# Substitutions in a minibinder against a Salinisphaera GCN5 N-acetyltransferase

## The starting design

The starting design is a 64-residue minibinder with four strands and a helix, modelled against the N-acetyltransferase GCN5 from Salinisphaera.

Target sequence: MDPIELVAADTPSLLLELSALAHVIWRQHYTPIIGRKQVEYMLHGGYSESALNEQLAAGTRFTLARRGPRFLAFAAVSPDSDAPKTAWLDKLYVHIEARNLGVGRRLVERACEQARTFGADTLRLRVNRDNAESITAYQRIGFEIEQEDVKDIGHGFVMDDYIMAMPVERLTTVD

Starting binder sequence: QFDERPVEFSIHLGRDKKGKKVYLLMKDGKFFDYAYTLKKAIQFLQRYIEENPDQRYRIYLNLN

Backbone model:
């Protein structure tokens, strides 16, 4: 069984592989909910090669996980120019066949390494408060709920998220 | 020089006044429309695009 390898997705060919993996994961998850045509609309907007290149130019870093020739997961981490000590885990997606292989934890560990290169000391993410499955998974990796982030959208609507956080450095002993 | 950046749509999960889950359709970062199912929110987005075919679009789902 081939080992799982992490690679930075920073070449045209690797961005194409990231786009292809995102299409597979999104089609599996959302096609039963919204239909194939609508999934293709959404994927064009966020995971085309041009969209990924724009994110790279803005400072986002992508990491792919593969086993032999097969890509299984990816993550995206971005600096925060308004809060330099924070990096954001924008995306963490693991193909269903690769779940329970520790790939998500490895991708987060790499994201912490990348966050340190940004000068950050904390890796943060946003998750809707009702997404209990994702919250549990993030907690097992090492994130903790830090605060609520409630945004008034107007018109009687709010967005109600948690911000979850973890330190980018591992503590080995009592400080 | 004229800036011709694409129109950015995003769909977010939110709540109405009674706490019911709602899908918020944002256009260029501002509230545009809403629906109580994801499918309808995307249908509203599709209608806009079909009625405005001369624009470029970026479309995001922020449903974490």
């Amino acid at each position: 069984m081939d080992p799982i390898e992490l690679v930075a997705a920073d070449t045209p060919s690797l961005l194409l592989e990231l786009s292809a993996l995102a299409h597979v994961i999104w089609r599996q998850h959302y096609t039963p909910i919204i239909g194939r045509k609508q999934v293709e609309y959404m994927l064009h907007g966020g995971y085309s090669e041009s969209a990924l290149n724009e994110q790279l130019a803005a400072g986002t870093r992508f990491t792919l996980a593969r086993r032999g020739p097969r890509f299984l997961a990816f993550a995206a981490v971005s600096p925060d120019s308004d809060a330099p000590k924070t990096a954001w885990l924008d995306k963490l997606y693991v193909h269903i066949e690769a779940r329970n292989l520790g790939v998500g934890r490895r991708l987060v560990e790499r994201a912490c390494e990348q966050a340190r290169t940004f000068g950050a000391d904390t890796l943060r993410l946003r998750v809707n408060r009702d997404n209990a499955e994702s919250i549990t998974a993030y907690q097992r990796i090492g994130f903790e709920i830090e605060q609520e982030d409630v945004k008034d959208i107007g018109h009687g609507f709010v967005m109600d998220d948690y911000i979850m956080a973890m330190p980018v450095e591992r503590l080995t002993t009592v400080d | 020089q004229f800036d011709e950046r694409p129109v950015e749509f995003s769909i977010h999960l939110g709540r109405d006044k009674k706490g019911k889950k709602v899908y918020l359709l944002m256009k260029d970062g501002k509230f545009f429309d809403y629906a109580y199912t994801l499918k309808k929110a995307i249908q509203f987005l599709q209608r806009y695009i079909e009625e405005n075919p001369d624009q470029r679009y970026r479309i995001y789902l922020n449903l974490n």

The binder's first three strands cover the target segment from Ile153 to Met159, with several side chains gathered around Phe157. Its helix lies against target Tyr30, Ile34, Gln38, Tyr41 and Met42. Its fourth strand reaches target Trp26, Met42 and Glu54, and its last residue forms a backbone hydrogen bond with target Asn128.

All structures and changes in binding described here are predictions, not measurements. Each candidate is compared with the baseline, the best design so far.

## Candidate 1: Y34F and R58L

Binder Tyr34, in the third strand, rests on target Phe157, while binder Arg58, in the fourth, forms a salt bridge with target Glu54. The pair outperforms the start in silico and becomes the baseline.

Phe34 keeps the ring contact, and Leu58 lies against target Ala51 and Glu54. Binder Pro6, Leu24 and Lys39 also gain contacts. Nonpolar packing may be worth more here than the salt bridge, though this candidate alone cannot separate the substitutions.

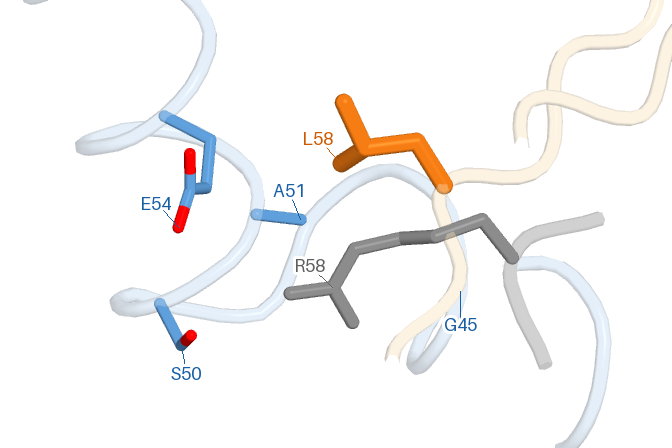
R58L, with the old side chain in gray, the new one in orange, and target Gly45, Ser50, Ala51 and Glu54 in blue. Here and below, any dashes link polar atoms that lie close in one sampled model; the text goes by what most predictions agree on, which may be fewer bonds.

## Candidate 2: V22M

In the binder's second strand, Val22 touches target Phe157. Methionine is predicted to be neutral, and the baseline stands. It meets the same ring, so its extra length apparently adds little.

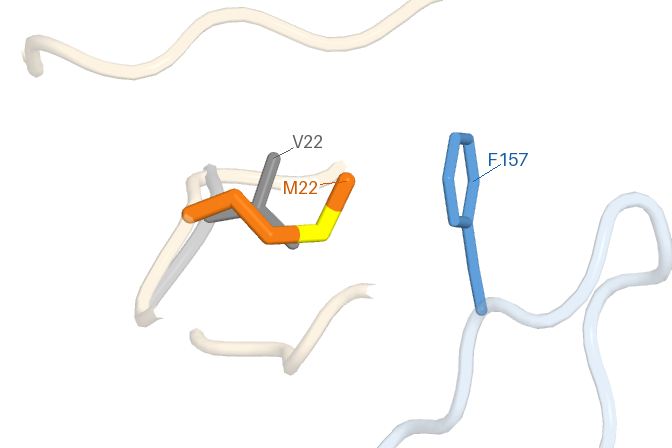
V22M beside target Phe157.

## Candidate 3: G14M

Binder Gly14, in the first strand, only grazes target Val158 and Met159. The candidate underperforms badly in silico and is dropped. No reliable bound arrangement emerges. Possibly the strand runs too close to the target to accommodate a long side chain.

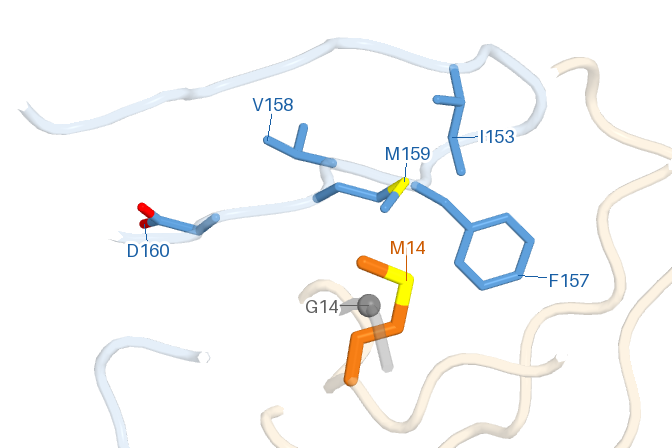
G14M with target Phe157, Val158 and Met159.

## Candidate 4: L38F

Leu38, on the binder's helix, sits against target Tyr30 and Ile34. The substitution is predicted to be deleterious, so leucine stays. Phenylalanine keeps both partners, but binder Lys39 and Leu45 lose their contacts with target Gln38 and Tyr41, suggesting that the ring nudges the helix.

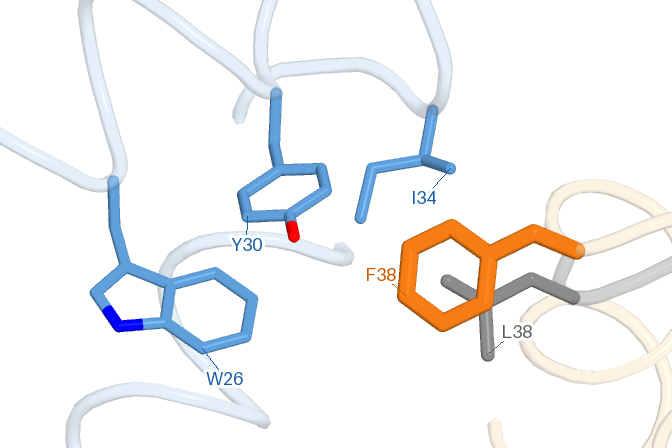
L38F near target Trp26, Tyr30 and Ile34.

## Candidate 5: D16I and Q46Y

Binder Asp16, in the first strand, touches target Phe157. On the binder's helix, Gln46 hydrogen-bonds to target Gln38 and leans on Tyr41. Together the substitutions underperform in silico and are discarded.

Ile16 still meets Phe157, and Tyr46 bonds to the target backbone at Gln38 and Met42. However, binder Pro6, Leu38 and Lys39 lose contacts, which may outweigh the gains. Neither substitution can be blamed alone.

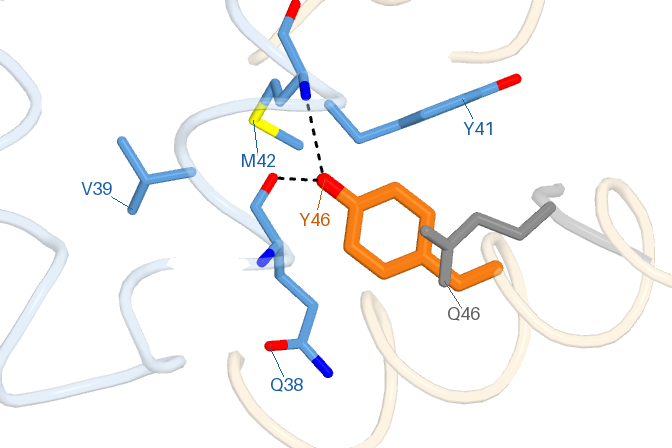
Q46Y among target Gln38, Val39, Tyr41 and Met42.

## Candidate 6: L45Y

From the binder's helix, Leu45 contacts target Tyr41. Tyrosine is predicted to be strongly deleterious and is not kept. The complex cannot be modelled with confidence, so crowding by the larger ring is only a plausible explanation.

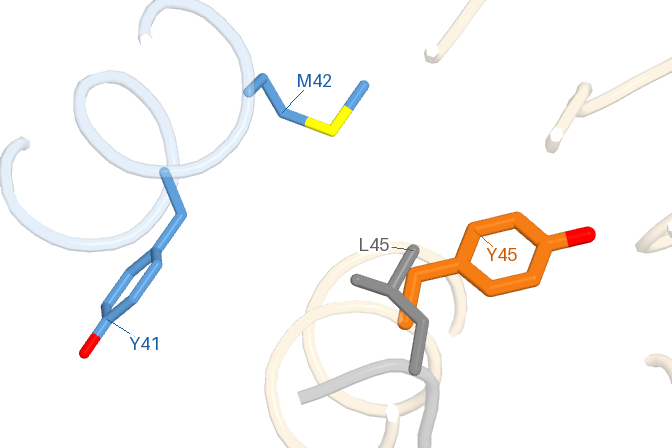
L45Y with target Tyr41 and Met42.

## Candidate 7: R15K and N64R

Binder Arg15, in the first strand, makes a salt bridge to target Asp130 and a backbone hydrogen bond to Val158. The binder's terminal Asn64 pairs its backbone with target Asn128. This candidate underperforms by a wide margin in silico and is set aside.

Both backbone bonds survive, and Lys15 adds a salt bridge to target Asp160, but binder Leu45, Leu58 and Tyr60 lose packing. The local contacts do not explain so large a drop or show which substitution causes it.

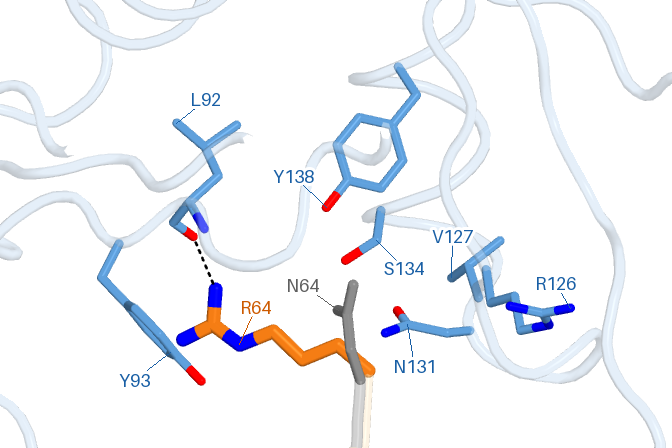
N64R near target Tyr93, Arg126, Val127 and Tyr138.

## Candidate 8: I42R

Ile42, on the binder's helix, nestles among target Ile34, Gln38 and Met42. Arginine is predicted to be highly deleterious, leaving the baseline unchanged. The binder shifts, and Arg42 lies against target Tyr30 instead. A long, charged side chain probably cannot fit the snug, largely nonpolar site.

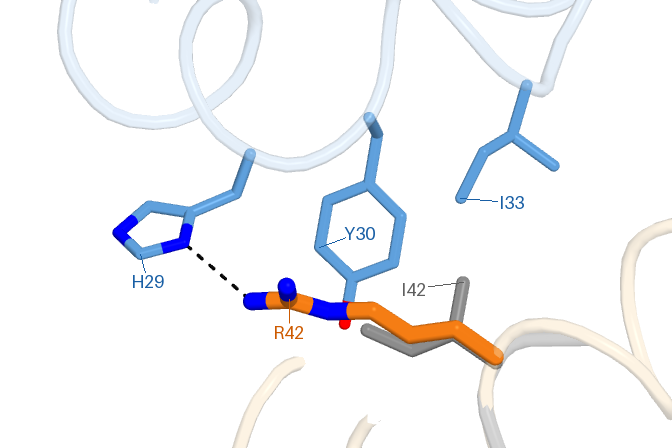
I42R near target His29, Tyr30 and Ile33, with the old binder superimposed on the new pose.

## Candidate 9: L45N

Binder Leu45, the helix residue resting on target Tyr41, now becomes asparagine. The candidate outperforms the baseline in silico and replaces it.

Asn45 keeps the packing and adds a hydrogen bond to Tyr41, which binder Ile42 now touches too. Tyrosine offers a polar hydroxyl as well as a ring, and a compact amide likely suits that mixed surface without crowding it.

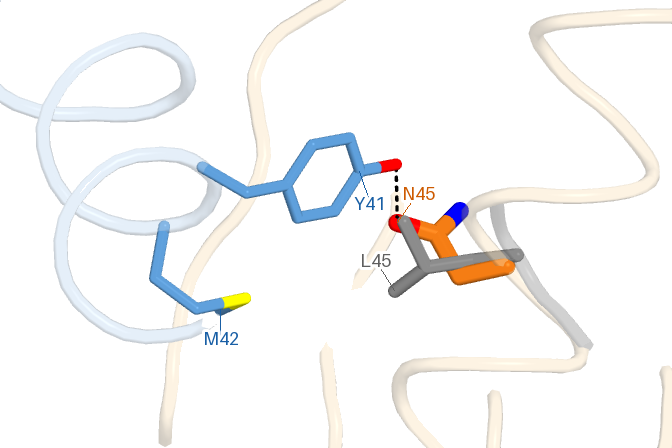
L45N beside target Tyr41 and Met42.

## Candidate 10: F34Y

Binder Phe34, lying on target Phe157, reverts to tyrosine. The change is predicted to be neutral, so phenylalanine remains. Either ring makes the same contact. The hydroxyl seems unimportant, which points to R58L as the likely source of the first candidate's gain.

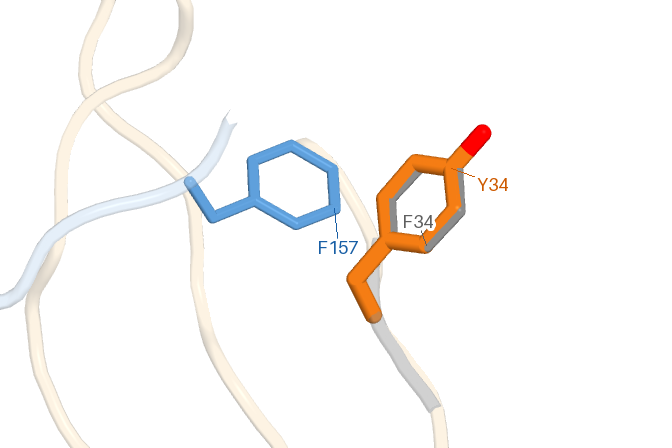
F34Y next to target Phe157.

## Candidate 11: L61Y

In the binder's fourth strand, Leu61 fits against target Trp26, Tyr30 and Met42. In silico, tyrosine underperforms severely and is rejected. It retains Trp26 and Met42 but loses Tyr30, while binder Ile42 parts from target Ile34. This hydrophobic patch may be too tight for a hydroxyl-bearing ring.

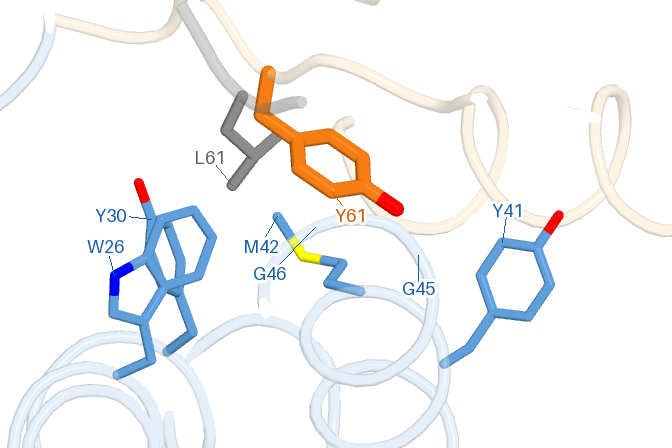
L61Y among target Trp26, Tyr30, Tyr41 and Met42.

## Candidate 12: R56K

Binder Arg56, in the fourth strand, forms a salt bridge with target Glu54. Lysine performs comparably in silico, and arginine is retained. The bridge persists, suggesting that either positive side chain serves.

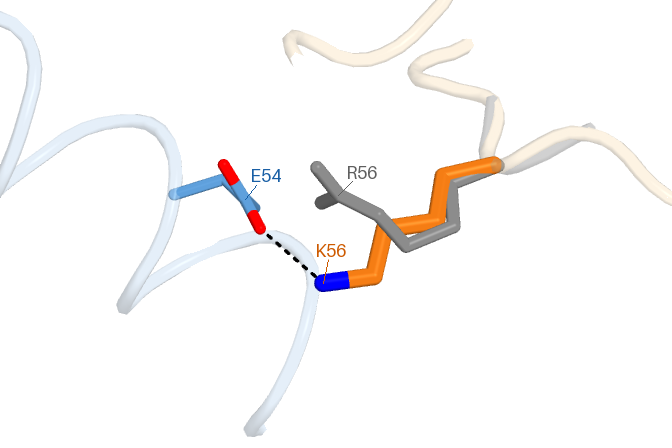
R56K beside target Glu54.

## Candidate 13: Y60H

Tyr60, also in the binder's fourth strand, leans on target Gln55. Histidine is predicted to be beneficial and joins the baseline.

His60 only brushes target Met42, Gln55 and Lys91, while binder Lys39 gains a hydrogen bond to the backbone of target Ile34. The smaller ring may let the binder settle better, since its own contacts do not explain the gain.

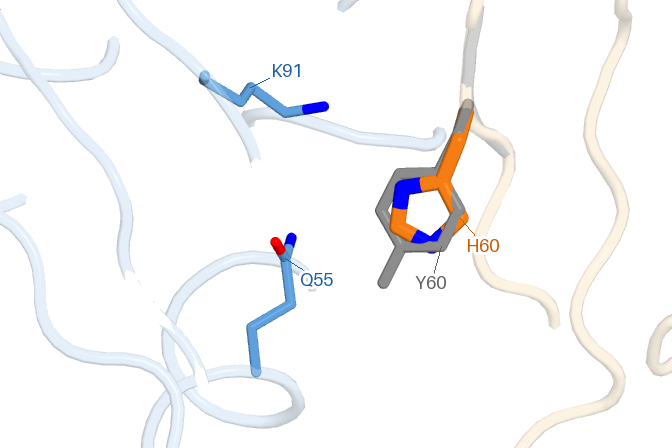
Y60H with target Gln55 and Lys91.

## Candidate 14: K20E

Binder Lys20, in the second strand, has no lasting contact with the target. Reversing its charge is predicted to be neutral, and the baseline holds. Glutamate finds no partner either. The new hydrogen bond from binder Lys39 disappears at no evident cost.

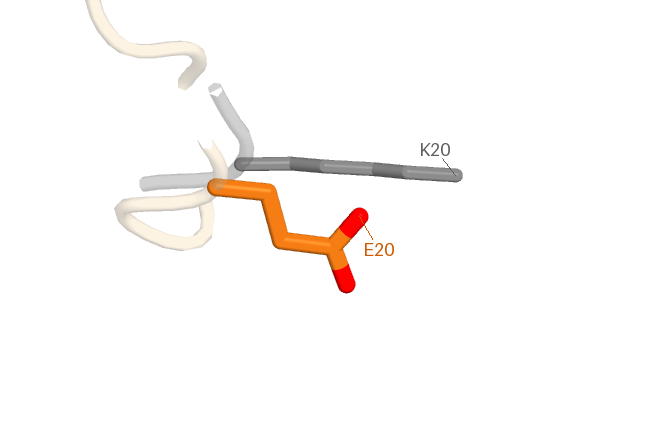
K20E, with no target residue close enough to draw.

## Candidate 15: Q55R

The binder's own Gln55 lies in a loop, without a consistent target partner. Arginine roughly matches the baseline in silico and is not adopted. It too stays unengaged. The same Lys39 bond is lost again, so that bond probably matters little.

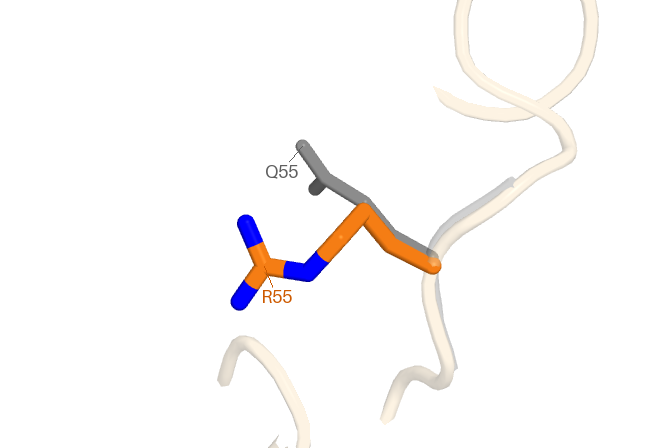
Q55R on the binder, with no target residue in range.

## Candidate 16: K17Y

In a binder loop, Lys17 lies against target Gly156 and shares a backbone hydrogen bond with it. Tyrosine underperforms in silico, so lysine stays. The bond remains, but the packing goes, as does a hydrogen bond from binder Asn64 to target Tyr138. A flexible chain may follow this target loop better than a rigid ring.

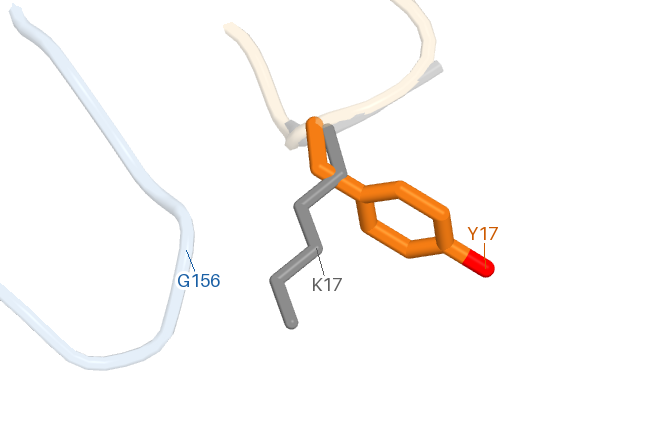
K17Y beside target Gly156.

## Candidate 17: L38F and N64Y

Leu38, on the binder's helix, touches target Tyr30 and Ile34. Binder Asn64 contacts target Val127 and hydrogen-bonds to Tyr138 and the backbones of Arg126 and Asn128. The pair is predicted to be strongly deleterious and is discarded.

Phe38 keeps its partners, but Tyr64 exchanges the whole polar network for packing against target Tyr30 and Tyr93. L38F alone costs less on an earlier baseline, so losing that network probably adds to the damage.

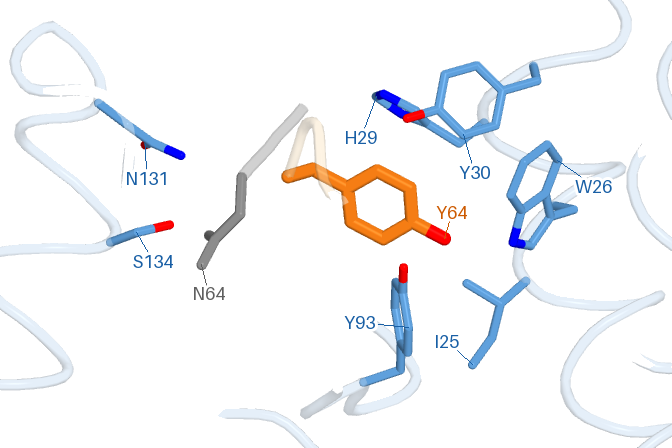
N64Y near target Trp26, Tyr30, Tyr93 and Asn131.

## Candidate 18: I42F

On the binder's helix, Ile42 now contacts target Ile34, Gln38, Tyr41 and Met42. Phenylalanine underperforms sharply in silico and is not carried forward. It reaches target Trp26 but leaves Tyr41, and binder Lys39 and Asn45 lose their hydrogen bonds. As with arginine, excess size seems to disturb the site, even though this side chain is nonpolar.

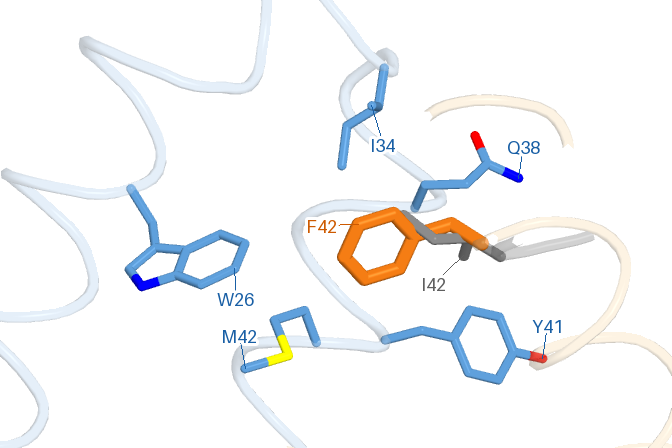
I42F among target Trp26, Ile34, Gln38, Tyr41 and Met42.

## The final design

The best design is candidate 13, carrying Y34F, L45N, R58L and Y60H. It far outperforms the start in silico, and its interface is predicted with confidence.

Final binder sequence: QFDERPVEFSIHLGRDKKGKKVYLLMKDGKFFDFAYTLKKAIQFNQRYIEENPDQRYLIHLNLN

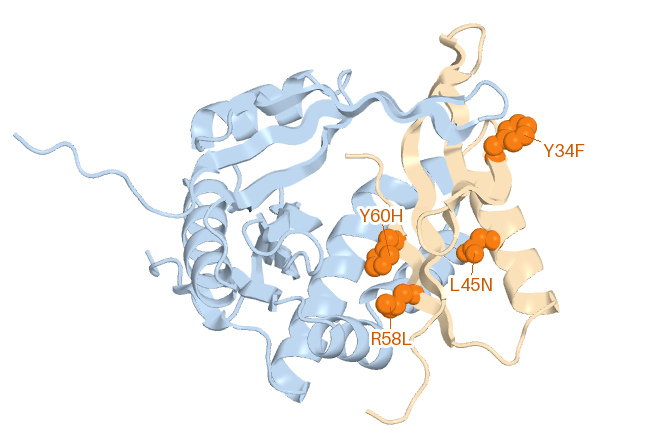
The final complex, with the target in pale blue, the binder in pale orange, and side chains that differ from the start as orange spheres.

## What this target wants from a binder

Against the target's helical face, from Trp26 to Met42, the predictions favor medium-sized aliphatic side chains: binder Leu38, Ile42 and Leu61. Beside these they favor a small amide, Asn45, that hydrogen-bonds to target Tyr41. Near target Ala51, Glu54 and Gln55, the preferred binder has leucine at 58 and histidine at 60, with either arginine or lysine at 56.

Around target Phe157, the modelled interface rests on backbone hydrogen bonds from binder Arg15 and Lys17, and on a nonpolar cluster of binder Val22, Leu24, Phe31 and Phe34. Methionine at 22 and tyrosine at 34 are tolerated. The predictions also favor keeping binder Gly14 and probably Asn64, with its polar network.

They disfavor the larger aromatic rings tried at binder positions 17, 38, 42, 45 and 61, along with arginine at 42 and methionine at 14. Changing charge away from the interface, at 20 or 55, brings no predicted benefit.